The target is a ribonuclease H-like protein from Dothideomycetidae, possibly a single domain of it: VFYCTSYETCERQAKLFLNEPIVGFDLEWETFASLKKHGAKQNVSLIQIASESQIGLFHVACFKGTTPEELMPPSLRTLLESESITKTGVNVVGDANRMRTFFQIEMKGLMELSHLYRIVRYSEQSPDMVNFKLCGLAMQVKDVLRLPLKKDETRVSRWSNKLNAQQIEYAAADAYAGFHLYHALENLRIVMDPRPPRPAFYE

The starting binder is a nanobody, numbered sequentially along its chain: QVQLQESGGGLVEAGGSLRLSCLGSGLSRPFVIMGWFRQAPGKEREFVASIWSLGGSTNYADSVKGRFTISRDNAKNTVYLQMSSLKPEDTAVYYCAGWATSVGLVWGQGTQVTVSS

Predicted complex (target, then binder):
């Protein structure tokens, strides 16, 4: 896990993900933040990116800068905007809307885990349940990986301040679980007969 | 063949400690997540603790928080459960579990832990 609190360290670590075909993706922000009253640091405090071997925690709220340009290293922007690198998670559209609003980034390659989960679990037995509703990450992990995610109050903590060990573990786990959940679901999908198509990407 | 093998179970007095180990074999990479479950006589198997291979994130059932500590050694593909302040209600068969993309969920055979009052 690479906890990055400066523009320079985030740029260096983001480069390591640019050749990944898919990453787990998540955001954290201040629960009190409002879209009209608070800026980029409070509305997107932490960006989590996970691959098989690496987890990057890009803590833009800790950067010295204040403008979106000062808070967004070029390689991280490239990663988020790339249609050739899939970003997967739960409610990725909500996360993408925050990135658009506060960083003027048009994220591409968005794969919603909830949609993939429903296709895999329901296509054969309950096709009416293959829809666009969200399914929580913790529920999917428990159902598919059979080992539950941590239940605690860390998810509603102060994300704009320097993180403690518990916050780092929580944020890293969500992105990493999303990465492996995607592969578990995709492995289940590819052996189904008939094989359902993958869900559409968000643009 | 992918296997999990538990060790370290036994009889211990209330208030005592035990350390369980679980050795994984047959995988070239560590399990993505490993953990412990337990099953007391006449009850369903229940979650005890889990640990991720990367980032070190742990999770505990409420009944064991503060008394049990899970840890792992990825180089040895081994997970540990340090049990302290043991109570008679901790008496159960303890099962190791591991999940990996290539094989899905794998279970060990279990090890008995008995806590006498």
């Amino acid at each position: 896990v690479f906890y990055c609190t400066s523009y320079e360290t985030c740029e260096r670590q983001a480069k390591l993900f640019l050749n990944e075909p898919i990453v787990g993706f998540d955001l954290e922000w201040e629960t009190f933040a409002s879209l009209k009253k608070h800026g980029a640091k409070q509305n997107v405090s932490l960006i989590q990116i996970a691959s098989e071997s690496q987890i990057g925690l890009f803590h833009v709220a800790c950067f010295k800068g204040t403008t979106p340009e000062e808070l967004m290293p070029p390689s991280l922007r490239t990663l988020l905007e790339s249609e050739s690198i899939t970003k997967t998670g739960v409610n990725v559209v909500g996360d993408a809307n925050r990135m658009r609003t506060f960083f003027q980034i048009e994220m591409k390659g968005l794969m919603e885990l909830s949609h993939l989960y429903r296709i895999v679990r329901y296509s054969e037995q309950s096709p009416d349940m293959v829809n666009f509703k969200l399914c929580g990450l913790a529920m999917q992990v428990k159902d598919v990986l059979r080992l539950p995610l941590k239940k605690d109050e860390t998810r509603v903590s102060r994300w704009s301040n320097k993180l403690n060990a518990q916050q780092i573990e929580y944020a890293a786990a969500d992105a990493y679980a999303g990465f492996h959940l995607y592969h578990a679901l995709e492995n289940l999908r590819i052996v189904m007969d008939p094989r359902p198509p993958r869900p559409a990407f968000y643009e | 063949q992918v296997q999990l093998q538990e060790s370290g179970g036994g009889l211990v007095e209330a208030g005592g400690s035990l350390r369980l180990s679980c050795l994984g074999s047959g995988l070239s990479r560590p399990f993505v997540i490993m953990g412990w479950f337990r099953q007391a006589p006449g009850k369903e198997r229940e979650f005890v603790a889990s640990i991720w291979s990367l980032g070190g994130s742990t999770n505990y059932a409420d009944s064991v928080k503060g008394r049990f500590t899970i840890s792992r050694d990825n180089a040895k593909n081994t997970v540990y459960l340090q049990m302290s302040s043991l109570k008679p209600e901790d008496t159960a068969v303890y099962y190791c579990a591991g999940w990996a993309t290539s094989v899905g969920l794998v279970w060990g055979q279990g090890t008995q832990v008995t806590v006498s009052s």

All structures, and all effects of mutations on binding, are computed rather than measured.

The first mutant, N59I with L105F, is predicted to bind far more tightly than the starting nanobody. In CDR2, N59 hydrogen-bonds to the backbone of target P148 and L149; isoleucine gives up those bonds and lies against P148, L149 and K150. In CDR3, F105 keeps leucine's contact with target R146 and adds L147. Broader nonpolar coverage of this loop probably outweighs the lost bonds, though neither mutation can be credited alone. This mutant becomes the baseline.

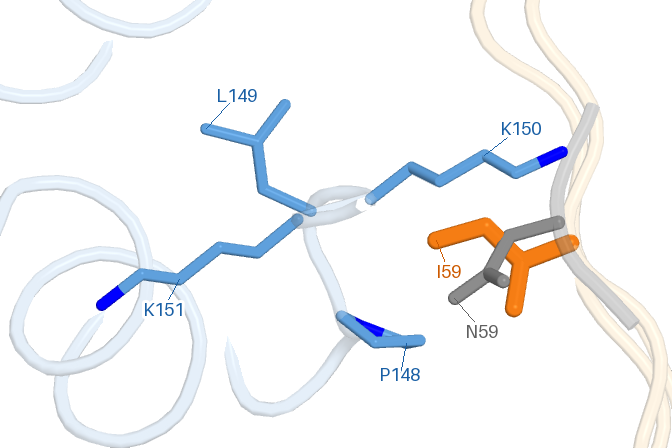
N59I is shown with the old side chain gray, the new one orange, and target P148, L149, K150 and K151 blue. These views use one predicted model apiece and draw its polar contacts as dashes; the text goes by what most predictions agree on, which may be fewer bonds.

With L54V and G55K in CDR2, predicted affinity decreases sharply. The shorter valine still meets target I55 and Y176 but no longer reaches target S53. Lysine only grazes target E169, forming no salt bridge despite the opposite charge. The pair seems to surrender packing for little return and is discarded.

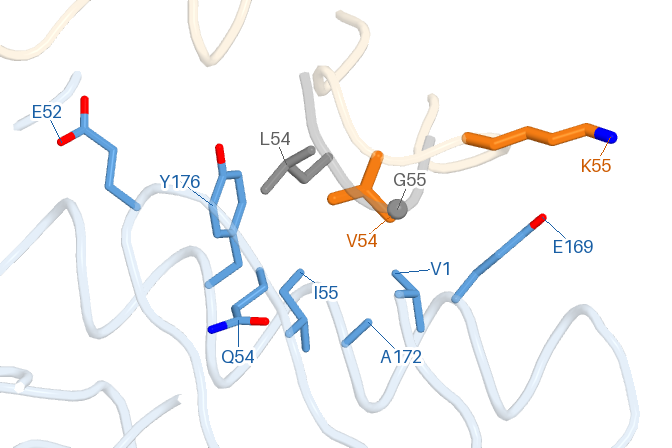
L54V and G55K appear with target I55, E169 and Y176.

Combining I33F in CDR1 with S53W in CDR2 ranks far worse than the baseline. Originally, I33 rests on target L147 and binder S53 hydrogen-bonds to target Y176. The mutant cannot be placed reliably on the target, so crowding by the two large rings is only a plausible explanation.

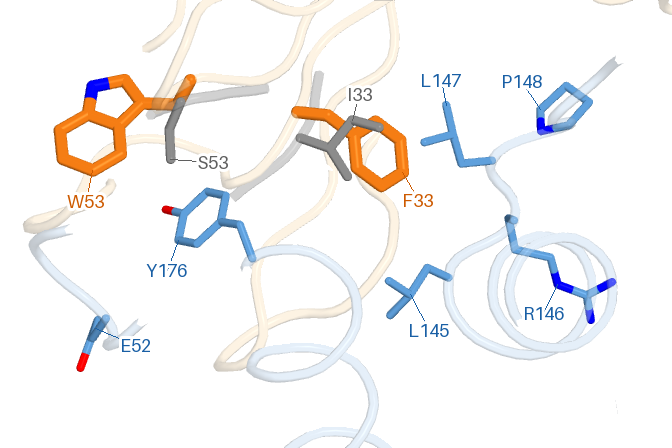
I33F and S53W are drawn with target L145, L147 and Y176.

The pair L54A and W99Y is predicted to be deleterious. Alanine retains target Y176 but loses target S53 and I55. In CDR3, tryptophan spans target L145, H180 and A184, whereas tyrosine misses H180. Both smaller side chains cover less surface, which may account for the decline.

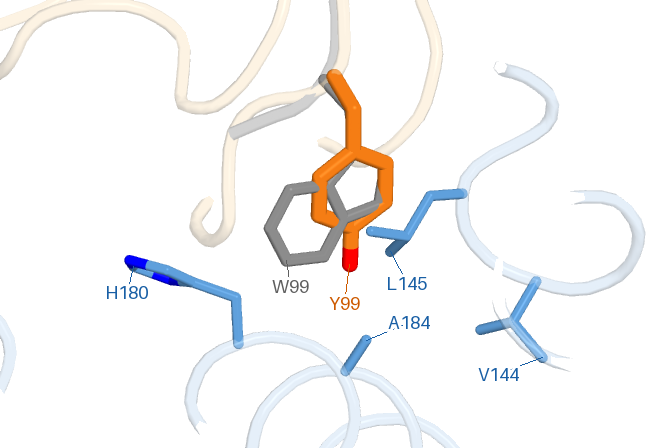
W99Y is shown among target V144, L145, H180 and A184.

Predicted affinity increases with S53D and G55P. Aspartate preserves the hydrogen bond to target Y176 and also packs against that residue. Where glycine made almost no contact, proline meets a helical patch of target E169, A172 and A173, and it may stiffen CDR2 as well. Nearby, binder S57 gains a hydrogen bond to E169, while L54 lets go of target S53 and I55, so those two contacts appear dispensable here. Both mutations join the baseline.

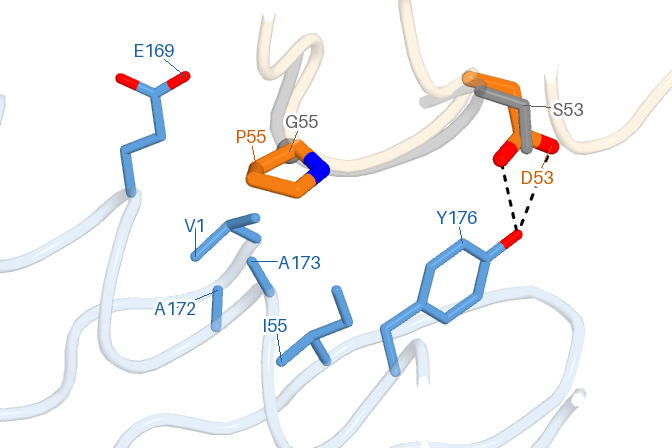
S53D and G55P appear beside target E169, A172, A173 and Y176.

Introducing two tyrosines, V32Y and D53Y, makes predicted affinity much lower. In the baseline, V32 of CDR1 touches target Y176 and H180, and D53 also engages Y176. No dependable model of the new complex emerges, but there may be too little room around Y176 for the added rings.

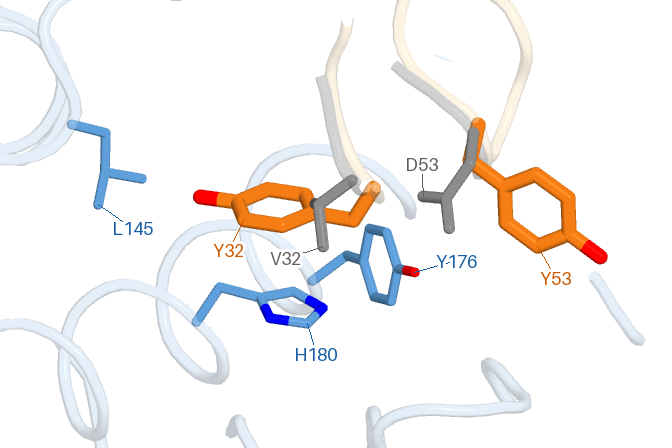
V32Y and D53Y are displayed with target L145, Y176 and H180.

The reversions I59N and F105L rank far worse than the baseline. Asparagine loses target P148 and does not recover its original backbone hydrogen bonds. Leucine still touches target R146 and L147, as phenylalanine does. The contacts therefore point toward position 59, although the two positions again change together. I59 and F105 stay.

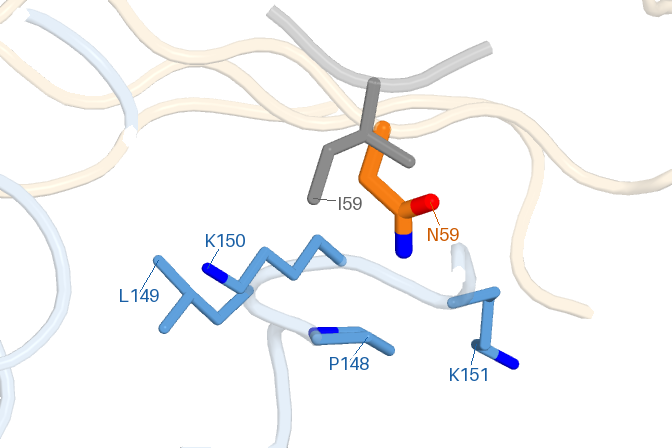
I59N is drawn against target P148 through K151.

A mutant carrying I33T and S57K is predicted to bind more tightly. Threonine keeps target L147 and releases L145, which binder W52 now contacts. Lysine trades serine's hydrogen bond to target E169 for one to the backbone of target L149, while lying along E169 and A173. Its length apparently lets it link the target's helix and loop. A salt bridge also appears between framework D62 and target K151. Both mutations are carried forward.

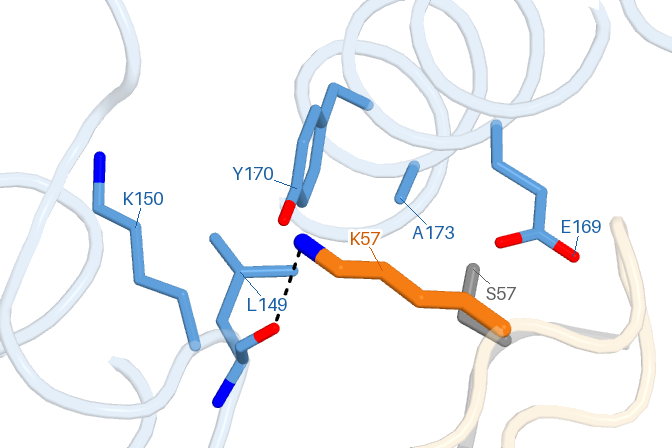
S57K is shown with target L149, K150, E169 and A173.

Restoring two starting residues through T33I and P55G is predicted to be deleterious. Isoleucine regains target L145, but glycine gives up proline's packing on target E169, A172 and A173. Binder W52 also loses target V141 and L145, along with a hydrogen bond to the P148 backbone. The cost may thus extend beyond the mutated sites to the seating of CDR2.

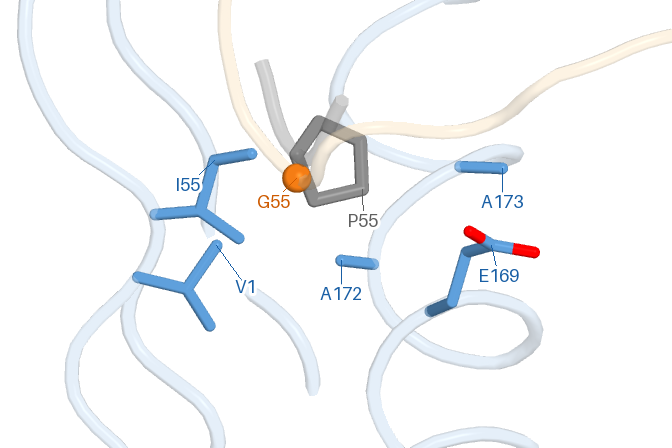
P55G appears next to target E169, A172 and A173.

G35F together with I59R lowers predicted affinity greatly. G35, in CDR1, only brushes target L147, while I59 now lies along target P148 through K151. The mutant's binding mode is unresolved. Phenylalanine may not fit where glycine sits, and arginine would bring positive charge toward target K150 and K151.

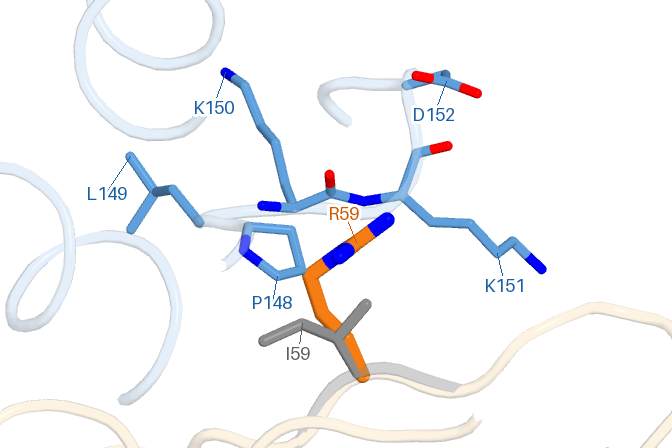
I59R, overlaid on the baseline's pose, is shown with target P148 through D152.

The mutant with I59L and A97T is predicted to bind far more weakly. Of isoleucine's four target partners, leucine keeps only P148, suggesting that shape matters here as well as hydrophobicity. At the base of CDR3, alanine's marginal contact with target L147 gives way to a threonine with no stable partner. Elsewhere, binder R29 loses its salt bridge to target E52 and framework F37 leaves L147; new CDR3 contacts with target H183 evidently do not compensate.

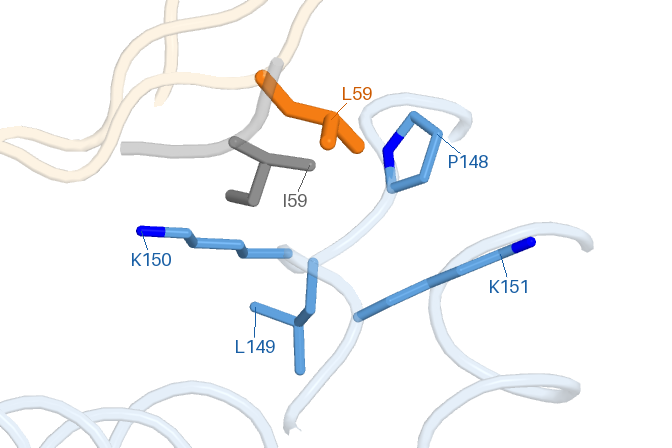
I59L is pictured beside target P148, L149, K150 and K151.

In CDR3, W99F with F105E ranks far worse. The baseline's W99 covers target L145, H180 and A184, and F105 covers R146 and L147. Glutamate might seem a natural partner for R146, but no trustworthy complex is obtained. Shrinking one aromatic side chain and replacing the other with a charge probably removes too much nonpolar surface.

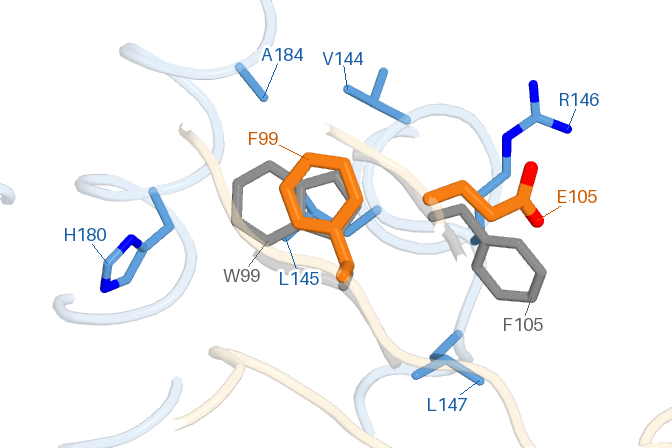
W99F and F105E are shown with target L145, R146, L147, H180 and A184.

Predicted affinity decreases steeply for G35T with F105A. Threonine adds bulk where glycine skims target L147, and alanine removes the ring that rests on target R146 and L147. Either could disturb packing around L147, but the new contacts cannot be modelled with confidence.

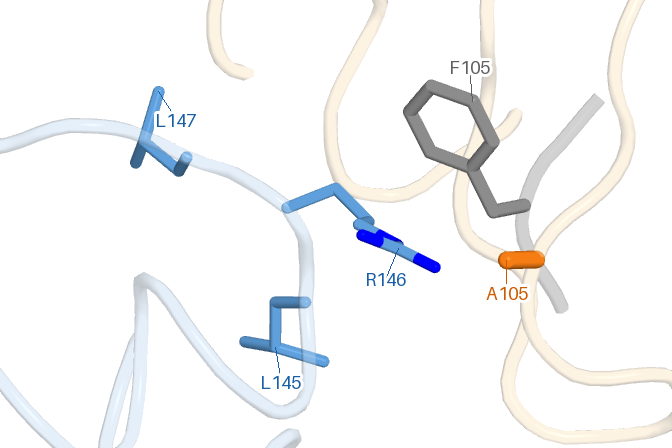
F105A appears with target L145, R146 and L147.

P55N and I59V together are predicted to be strongly deleterious. Asparagine leaves proline's helical patch and scarcely reaches target V1. Valine, one carbon smaller than isoleucine, holds target P148 through K150 but loses K151. Binder K57 also loses its hydrogen bond to target L149, and V32 and D53 stop packing against target Y176, suggesting a wider loosening.

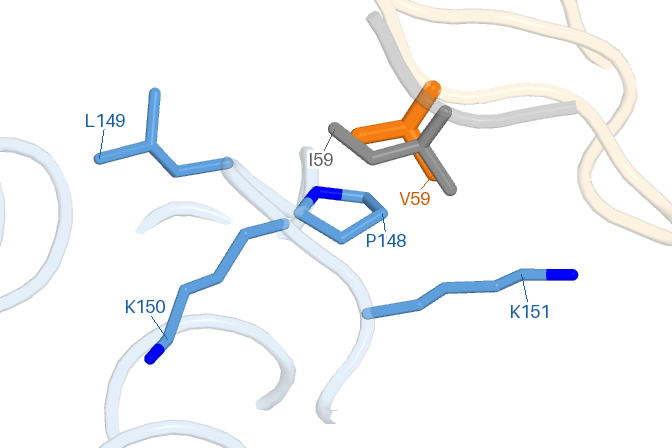
I59V is displayed alongside target P148 through K151.

With G35D and L54F, the nanobody ranks far worse than the baseline. G35 lies at the fringe of target L147 and L54 leans on target Y176, but the mutant has no reliable placement. Aspartate could bury a charge beside a hydrophobic residue, and phenylalanine could crowd Y176.

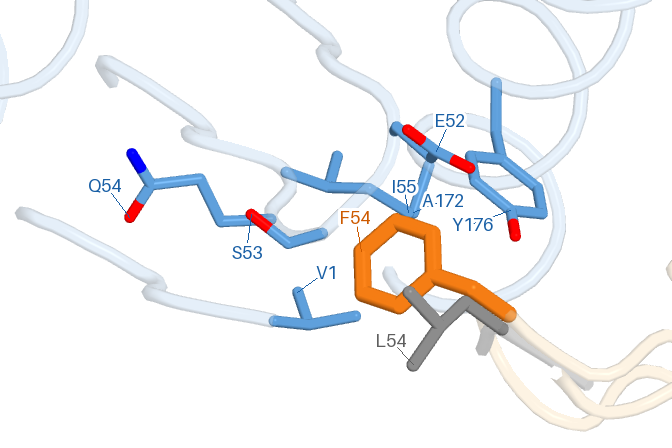
L54F, superimposed on the baseline's pose, is drawn with target S53, I55 and Y176.

The CDR1 mutations V32T and M34F give much lower predicted affinity. Threonine touches target Y176 and H180 just as valine does, and residue 34 remains marginal to target L147, so the contacts do not explain the result. Added polarity at 32 or altered packing inside the nanobody at 34 might contribute.

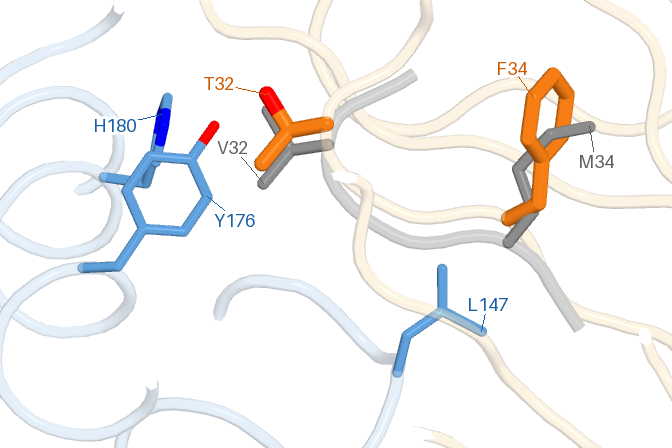
V32T and M34F are shown with target L147, Y176 and H180.

The best design overall carries I33T, S53D, G55P, S57K, N59I and L105F. It has a confidently modelled interface and is predicted to bind far more tightly than the starting nanobody.

Its sequence is: QVQLQESGGGLVEAGGSLRLSCLGSGLSRPFVTMGWFRQAPGKEREFVASIWDLPGKTIYADSVKGRFTISRDNAKNTVYLQMSSLKPEDTAVYYCAGWATSVGFVWGQGTQVTVSS

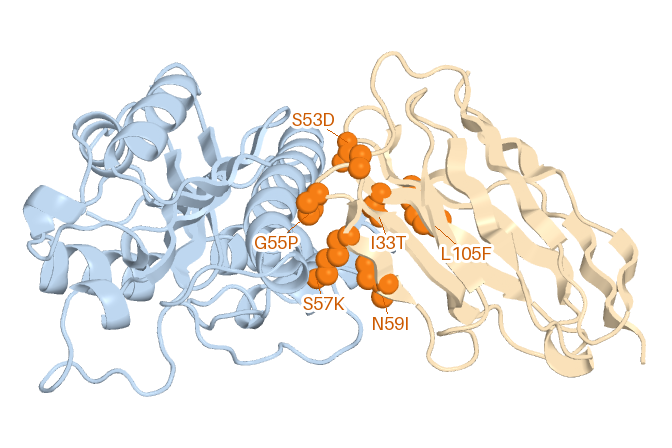
The whole final complex shows the target pale blue, the binder pale orange, and side chains that differ from the start as orange spheres.

Against this target, the predictions favor close nonpolar coverage of the loop from R146 to K151. Binder F105, F37 and T33 gather around target L147, F47 meets P148, and I59 runs along P148 through K151. Isoleucine is the best-supported choice at 59, although every alternative comes paired with another mutation. Two binder tryptophans cover the neighboring helices, W52 reaching V141, L145, Y176 and A177, and W99 reaching L145, H180 and A184.

Around target Y176, the predictions prefer modestly sized side chains: nonpolar V32 and L54, and hydrogen-bonding D53. They also favor proline at 55 against target E169, A172 and A173, and a long hydrogen-bond donor, K57, reaching the target's L149 backbone. Salt bridges from binder R29 to target E52 and from D62 to target K151 supplement the packing.

The changes to avoid, judging from paired mutations predicted to weaken binding, are aromatic rings at binder positions 32 to 35, 53 and 54, replacement of G35 or P55, smaller side chains at 54, 99 or 105, and charge at 59 or 105.